# Editing a nanobody against a Eubacteriales methyltransferase

The nanobody covers a patch of a Eubacteriales methyltransferase where a helix lies beside an exposed strand. Hydrophobic side chains run along and between the two, with polar and charged groups around the rim.

Target sequence: MNKLTIEIYLPAVLQRFDVQVPADMKLSQITQLVSEALAQLSGSLYSADTFPILCDQKSGEILNINMTAWDLGLRNGSRLMLI

Starting nanobody: QVQLVESGGGLVQAGDSLRLSCAASGRTSGIYVMAWFRQAPGKEREFVAAILRSSDRTYYADSVRGRFTISKDNAKNTVNLRMNSLKSEDTAIYYCAALVYVPTRNRHRGKLTLYWGQGTQVTVSS

Numbering runs sequentially along each chain and follows no antibody scheme. The nanobody's CDR1 and CDR2 loops and part of its framework meet the target helix, from Gln29 to Leu41. Its CDR3 loop also touches the helix and follows the target strand around Arg16 to Val19.

Every structure here is a model, and every statement about binding comes from computation rather than measurement. Each variant is built on and compared with the template, the best design so far.

## Arg57 to Ile and Tyr59 to Phe

Problem: What happens when CDR2 becomes less polar, through Arg57 to Ile and Tyr59 to Phe?

Solution: Predicted binding is essentially unchanged, and the template stays. Arg57 only grazes target Glu36, and Ile57 makes no lasting contact. Phe59 still rests against Glu36 without tyrosine's hydrogen bond, which seems dispensable in this setting.

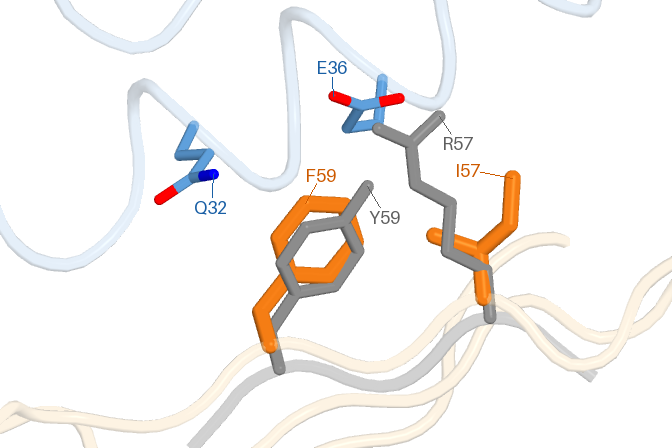
Arg57 to Ile and Tyr59 to Phe near target Gln32 and Glu36, with old side chains gray, new ones orange and target residues blue. Throughout, dashed lines are the polar contacts of just the one model drawn; the description keeps to bonds found in a majority of the models.

## Tyr32 to Leu

Problem: How does Tyr32 to Leu fare where CDR1 meets the helix?

Solution: The edit is predicted to be tolerated, but is not kept. Tyrosine lies against target Ala37, Gln40 and Leu41. Leucine retains the two hydrophobic contacts and makes a backbone hydrogen bond to Gln40, apparently an adequate substitute here.

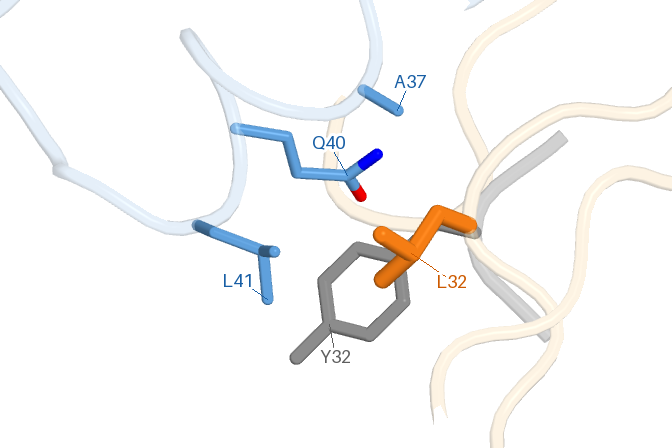
Tyr32 to Leu beside target Ala37, Gln40 and Leu41.

## Leu112 to Tyr

Problem: What does Leu112 to Tyr do in CDR3?

Solution: Computed binding goes down. Leucine pairs its backbone with target Asp18 and tucks against Val19 and Leu38. The variant has no reliably modelled position on the target, so crowding by the larger, more polar ring is only a guess.

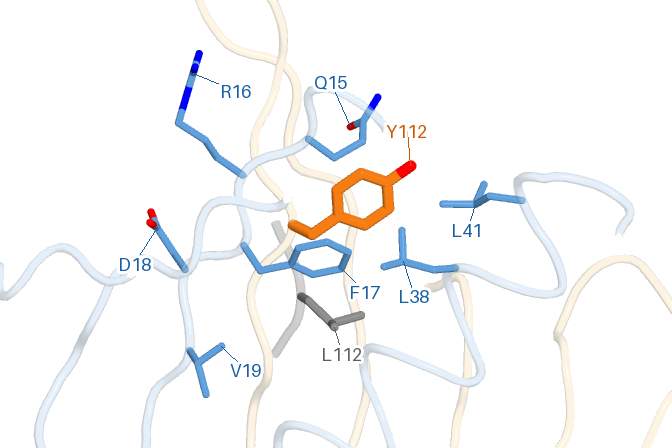
Leu112 to Tyr among target residues including Asp18, Val19 and Leu38.

## Tyr32 to Ser and Tyr101 to Trp

Problem: What follows when Tyr32 to Ser shrinks one side chain and Tyr101 to Trp enlarges another?

Solution: This variant ranks lower. Both tyrosines touch target Leu41, and Tyr101 in CDR3 also reaches target Phe17. The new complex is too uncertain to read, and neither edit can be blamed alone.

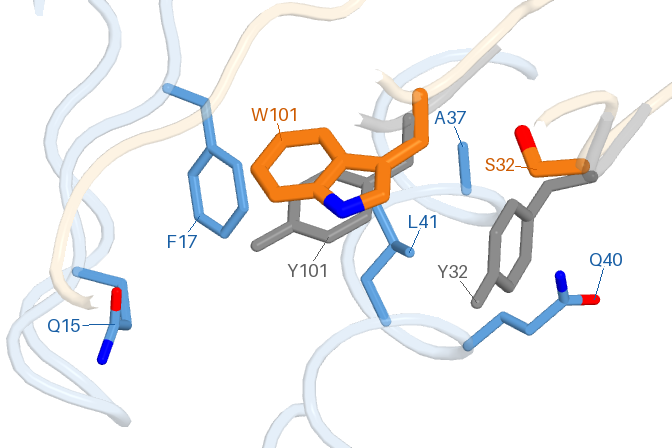
Tyr32 to Ser and Tyr101 to Trp near target Phe17, Ala37, Gln40 and Leu41.

## Asn106 to Asp and Leu112 to Ile

Problem: How do two conservative CDR3 edits, Asn106 to Asp and Leu112 to Ile, fare together?

Solution: Predicted binding is improved, and both enter the template. Position 106 has no stable target contact either way. Ile112 keeps leucine's contacts, adding packing against target Phe17 and a backbone hydrogen bond with Gln20. Branching near the backbone generally suits strands, but this variant does not separate the two edits.

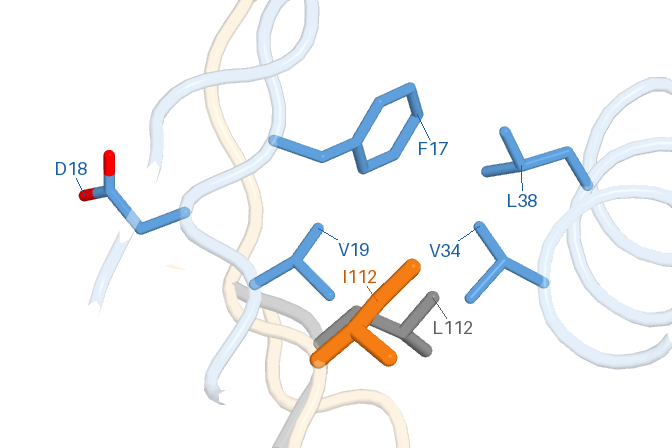
Leu112 to Ile with target Phe17, Asp18, Val19, Val34 and Leu38.

## Thr113 to Lys

Problem: What comes of placing a positive charge beside the strand with Thr113 to Lys?

Solution: The variant ranks about level, so threonine stays. Lysine lies along target Gln20, which threonine only brushes. Elsewhere contacts come and go, with binder Leu99 losing target Ala37, and the changes may cancel.

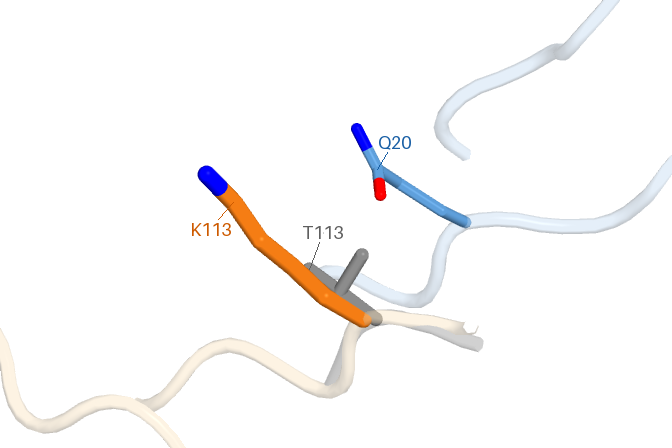
Thr113 to Lys beside target Gln20.

## Leu114 to Phe

Problem: What does Leu114 to Phe change near the end of CDR3?

Solution: Computed binding goes up sharply, and Phe114 joins the template. Leucine scarcely reaches target Gln20 and Ile30, whereas the ring presses against Pro22, Ile30 and Val34. It probably fills a hydrophobic hollow, outweighing a few contacts lost elsewhere.

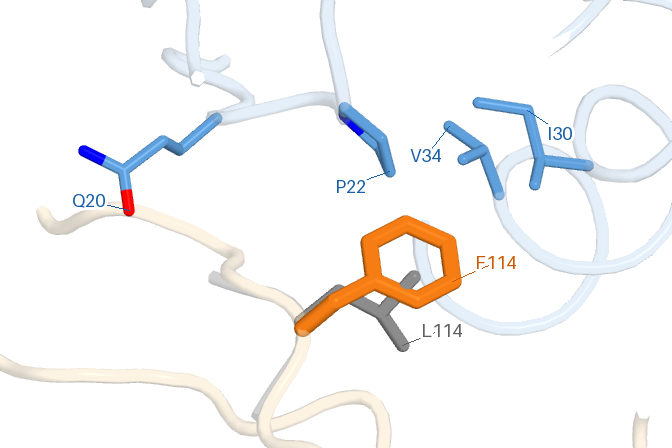
Leu114 to Phe with target Gln20, Pro22, Ile30 and Val34.

## Gly110 to Pro

Problem: How does CDR3 respond to the stiffer backbone of Gly110 to Pro?

Solution: The edit is predicted to be damaging. Glycine hardly meets target Asp18, while proline forms a backbone hydrogen bond with it and touches Phe17. These added contacts do not explain the decline.

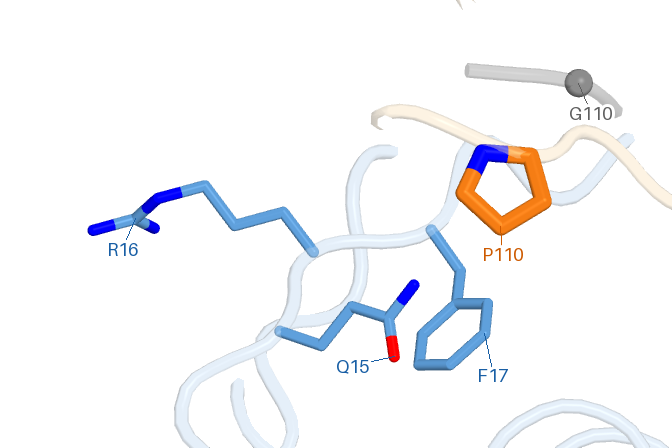
Gly110 to Pro near target Gln15, Arg16 and Phe17.

## Tyr59 to Phe and Gly110 to Pro

Problem: What if Tyr59 to Phe accompanies Gly110 to Pro?

Solution: Predicted binding is greatly reduced. Proline makes the same contacts as before, while Phe59 loses the hydrogen bond to target Glu36 and the contact with Gln32. Several framework contacts also disappear. The drop exceeds that of proline alone, suggesting that the hydroxyl matters in this setting, though its earlier removal was tolerated.

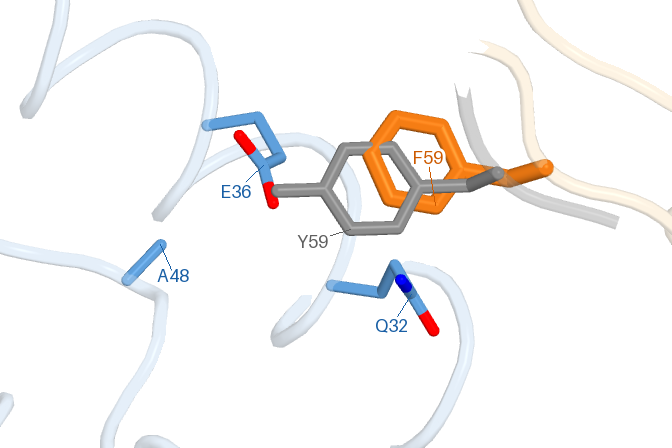
Tyr59 to Phe with target Gln32, Glu36 and Ala48.

## Tyr32 to Leu on the current template

Problem: How does Tyr32 to Leu fare now that CDR3 has changed?

Solution: This time it ranks lower. Tyrosine now makes the backbone hydrogen bond to target Gln40 itself, so leucine gives up packing there without adding that bond. Framework contacts with target Met25, Gln29 and Ile30 are also lost. An edit's effect can evidently depend on its template.

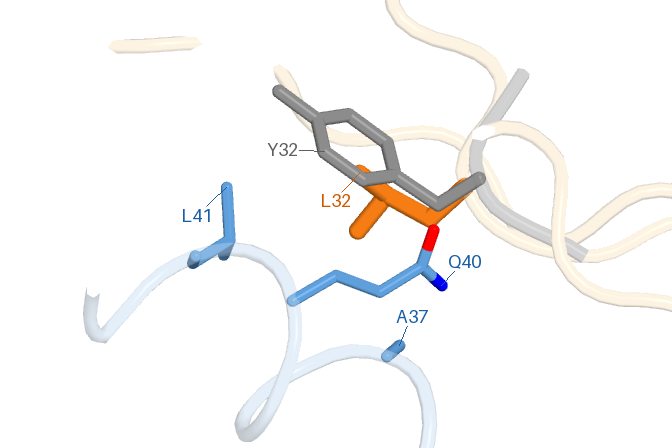
Tyr32 to Leu against target Ala37, Gln40 and Leu41.

## Tyr32 to Asp

Problem: What does a negative charge do here, with Tyr32 to Asp?

Solution: Computed binding goes down steeply. Aspartate loses target Ala37 and only skims Gln40 and Leu41. A short, charged side chain is probably a poor cover for this largely nonpolar stretch of helix.

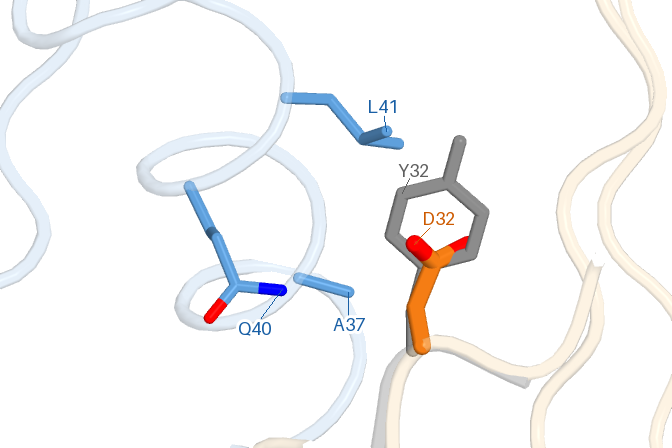
Tyr32 to Asp beside target Ala37, Gln40 and Leu41.

## Lys111 to Tyr

Problem: What happens along the strand with Lys111 to Tyr?

Solution: The edit is predicted to be advantageous and is carried forward. Both residues lie against target Asp18 and Gln20. A flat ring may cover them better than a flexible chain, although the unchanged partners leave the reason open.

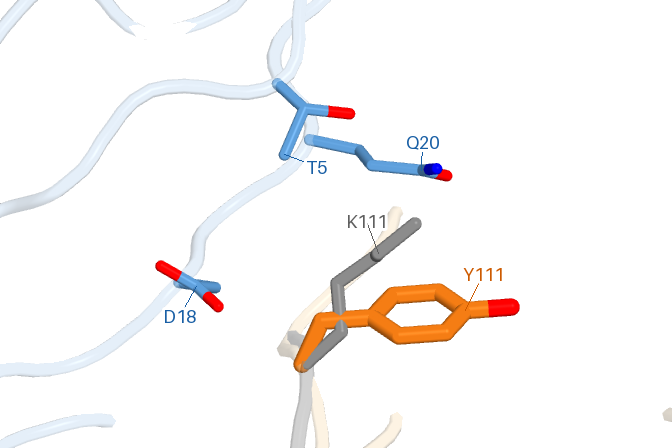
Lys111 to Tyr with target Thr5, Asp18 and Gln20.

## Gly110 to Pro and Ile112 to Leu

Problem: How does the new template take Gly110 to Pro with Ile112 to Leu?

Solution: Predicted binding is about the same, and neither edit is kept. Proline, like glycine, only grazes target Asp18. Leu112 preserves the backbone bonds and trades target Leu41 for Ala37 and Leu38. Proline's earlier cost seems to depend on its neighbours.

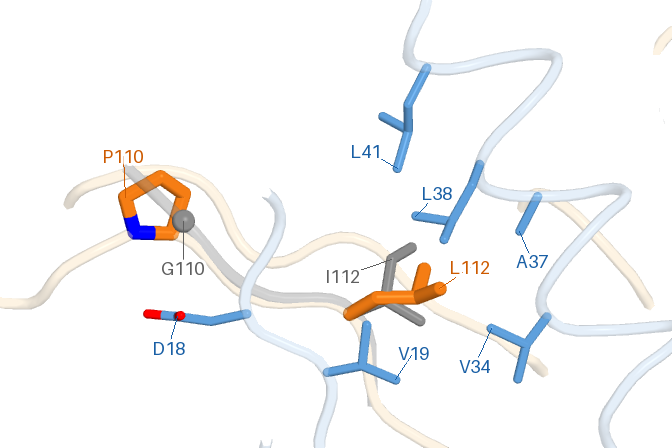
Gly110 to Pro and Ile112 to Leu near target Asp18, Val19, Ala37, Leu38 and Leu41.

## Ile112 to Leu

Problem: What does Ile112 to Leu do alone?

Solution: Computed binding holds steady, and isoleucine stays. Both residues touch target Val19 and pair with the backbone of Asp18 and Gln20. That pairing does not require isoleucine here, a further reason not to credit it alone for the earlier gain.

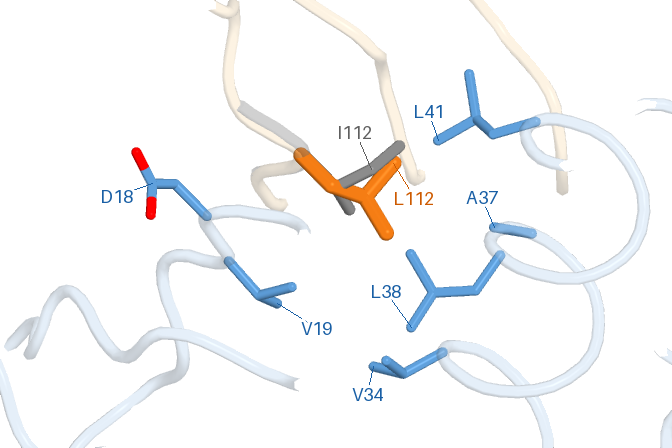
Ile112 to Leu among target Asp18, Val19, Ala37, Leu38 and Leu41.

## Phe114 to Thr

Problem: What is the effect of a small polar side chain, with Phe114 to Thr?

Solution: The variant ranks far lower. It lacks the ring that meets target Pro22, Ile30 and Val34, and no dependable arrangement of the complex emerges. Threonine is presumably too short to span them.

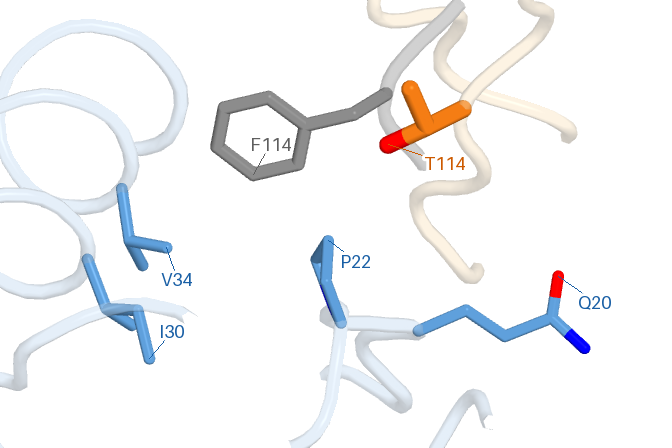
Phe114 to Thr with target Gln20, Pro22, Ile30 and Val34.

## Tyr101 to Thr and Ile112 to Leu

Problem: How does Tyr101 to Thr combine with Ile112 to Leu?

Solution: The pair is predicted to be severely damaging. Leu112 behaves as it does alone, where it is tolerated, which points to Thr101. Threonine still touches target Leu41 but probably covers less surface than tyrosine. Binder Arg109 and Thr113 also lose packing against the target strand.

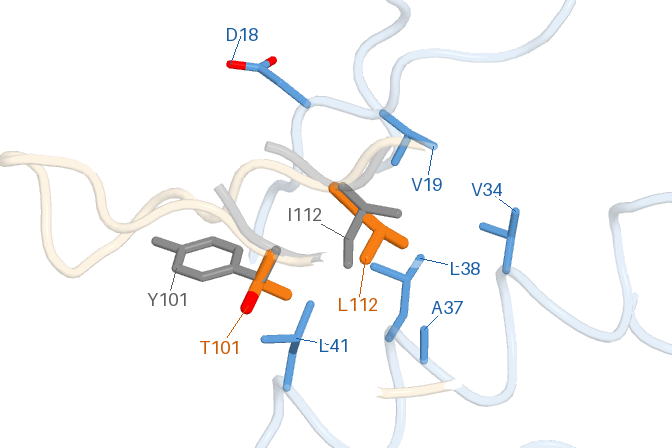
Tyr101 to Thr and Ile112 to Leu near target Val19, Ala37, Leu38 and Leu41.

## Phe114 to Leu

Problem: What does restoring the original residue, Phe114 to Leu, do in this template?

Solution: Predicted binding is strongly reduced. Leucine loses target Pro22 and Val34 and only just reaches Ile30. This mirrors the earlier gain and suggests that the site needs size and shape as well as hydrophobicity.

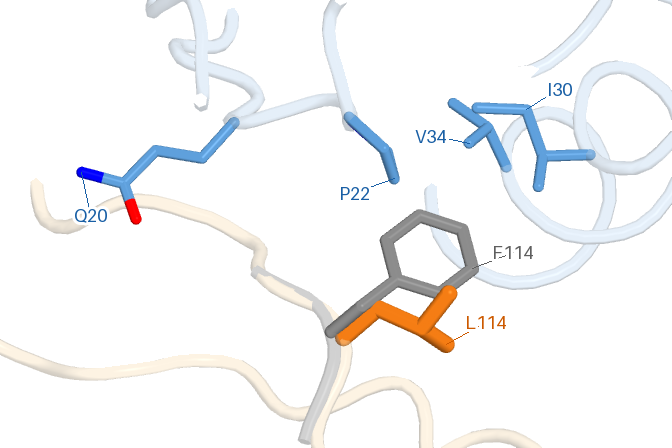
Phe114 to Leu with target Gln20, Pro22, Ile30 and Val34.

## Tyr101 to Ala and Ile112 to Leu

Problem: What results from Tyr101 to Ala alongside Ile112 to Leu?

Solution: Computed binding goes down. Leu112 makes its familiar trade, and alanine still touches target Leu41, while binder Tyr111 loses target Gln20. The missing ring at 101 is again the likely cause, but the contacts do not explain why alanine costs less than threonine.

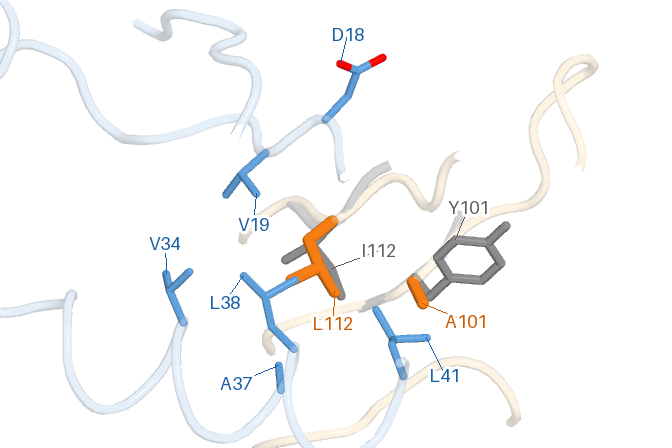
Tyr101 to Ala and Ile112 to Leu near target Val19, Ala37, Leu38 and Leu41.

## The final design

The best design carries Asn106 to Asp, Lys111 to Tyr, Leu112 to Ile and Leu114 to Phe. It ranks far higher than the start, and its interface is predicted with confidence.

Final nanobody: QVQLVESGGGLVQAGDSLRLSCAASGRTSGIYVMAWFRQAPGKEREFVAAILRSSDRTYYADSVRGRFTISKDNAKNTVNLRMNSLKSEDTAIYYCAALVYVPTRDRHRGYITFYWGQGTQVTVSS

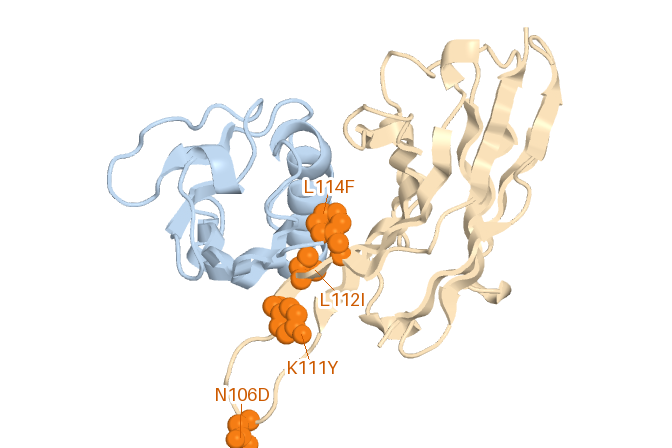
The final complex, with the target pale blue, the binder pale orange and side chains that differ from the start as orange spheres.

## What this target wants

Above all, the predictions favor phenylalanine at binder position 114, against target Pro22, Ile30 and Val34. Along the strand, they favor tyrosine over lysine at 111, and isoleucine or leucine at 112, whose backbone pairs with target Asp18 and Gln20.

On the helix, they favor keeping binder Tyr32 and Tyr101 around target Leu41, and probably binder Tyr59 at target Glu36. Framework Phe37 and Phe47 also cover the helix, and binder Arg109 forms salt bridges with target Glu7 and Asp18, though no variant tests these positions.

The predictions argue against leucine or threonine at 114, tyrosine at 112, aspartate at 32 and small residues at 101. Leu32, Phe59 and Pro110 are each tolerated in one setting but appear costly in another, so they need judging in the design that will carry them.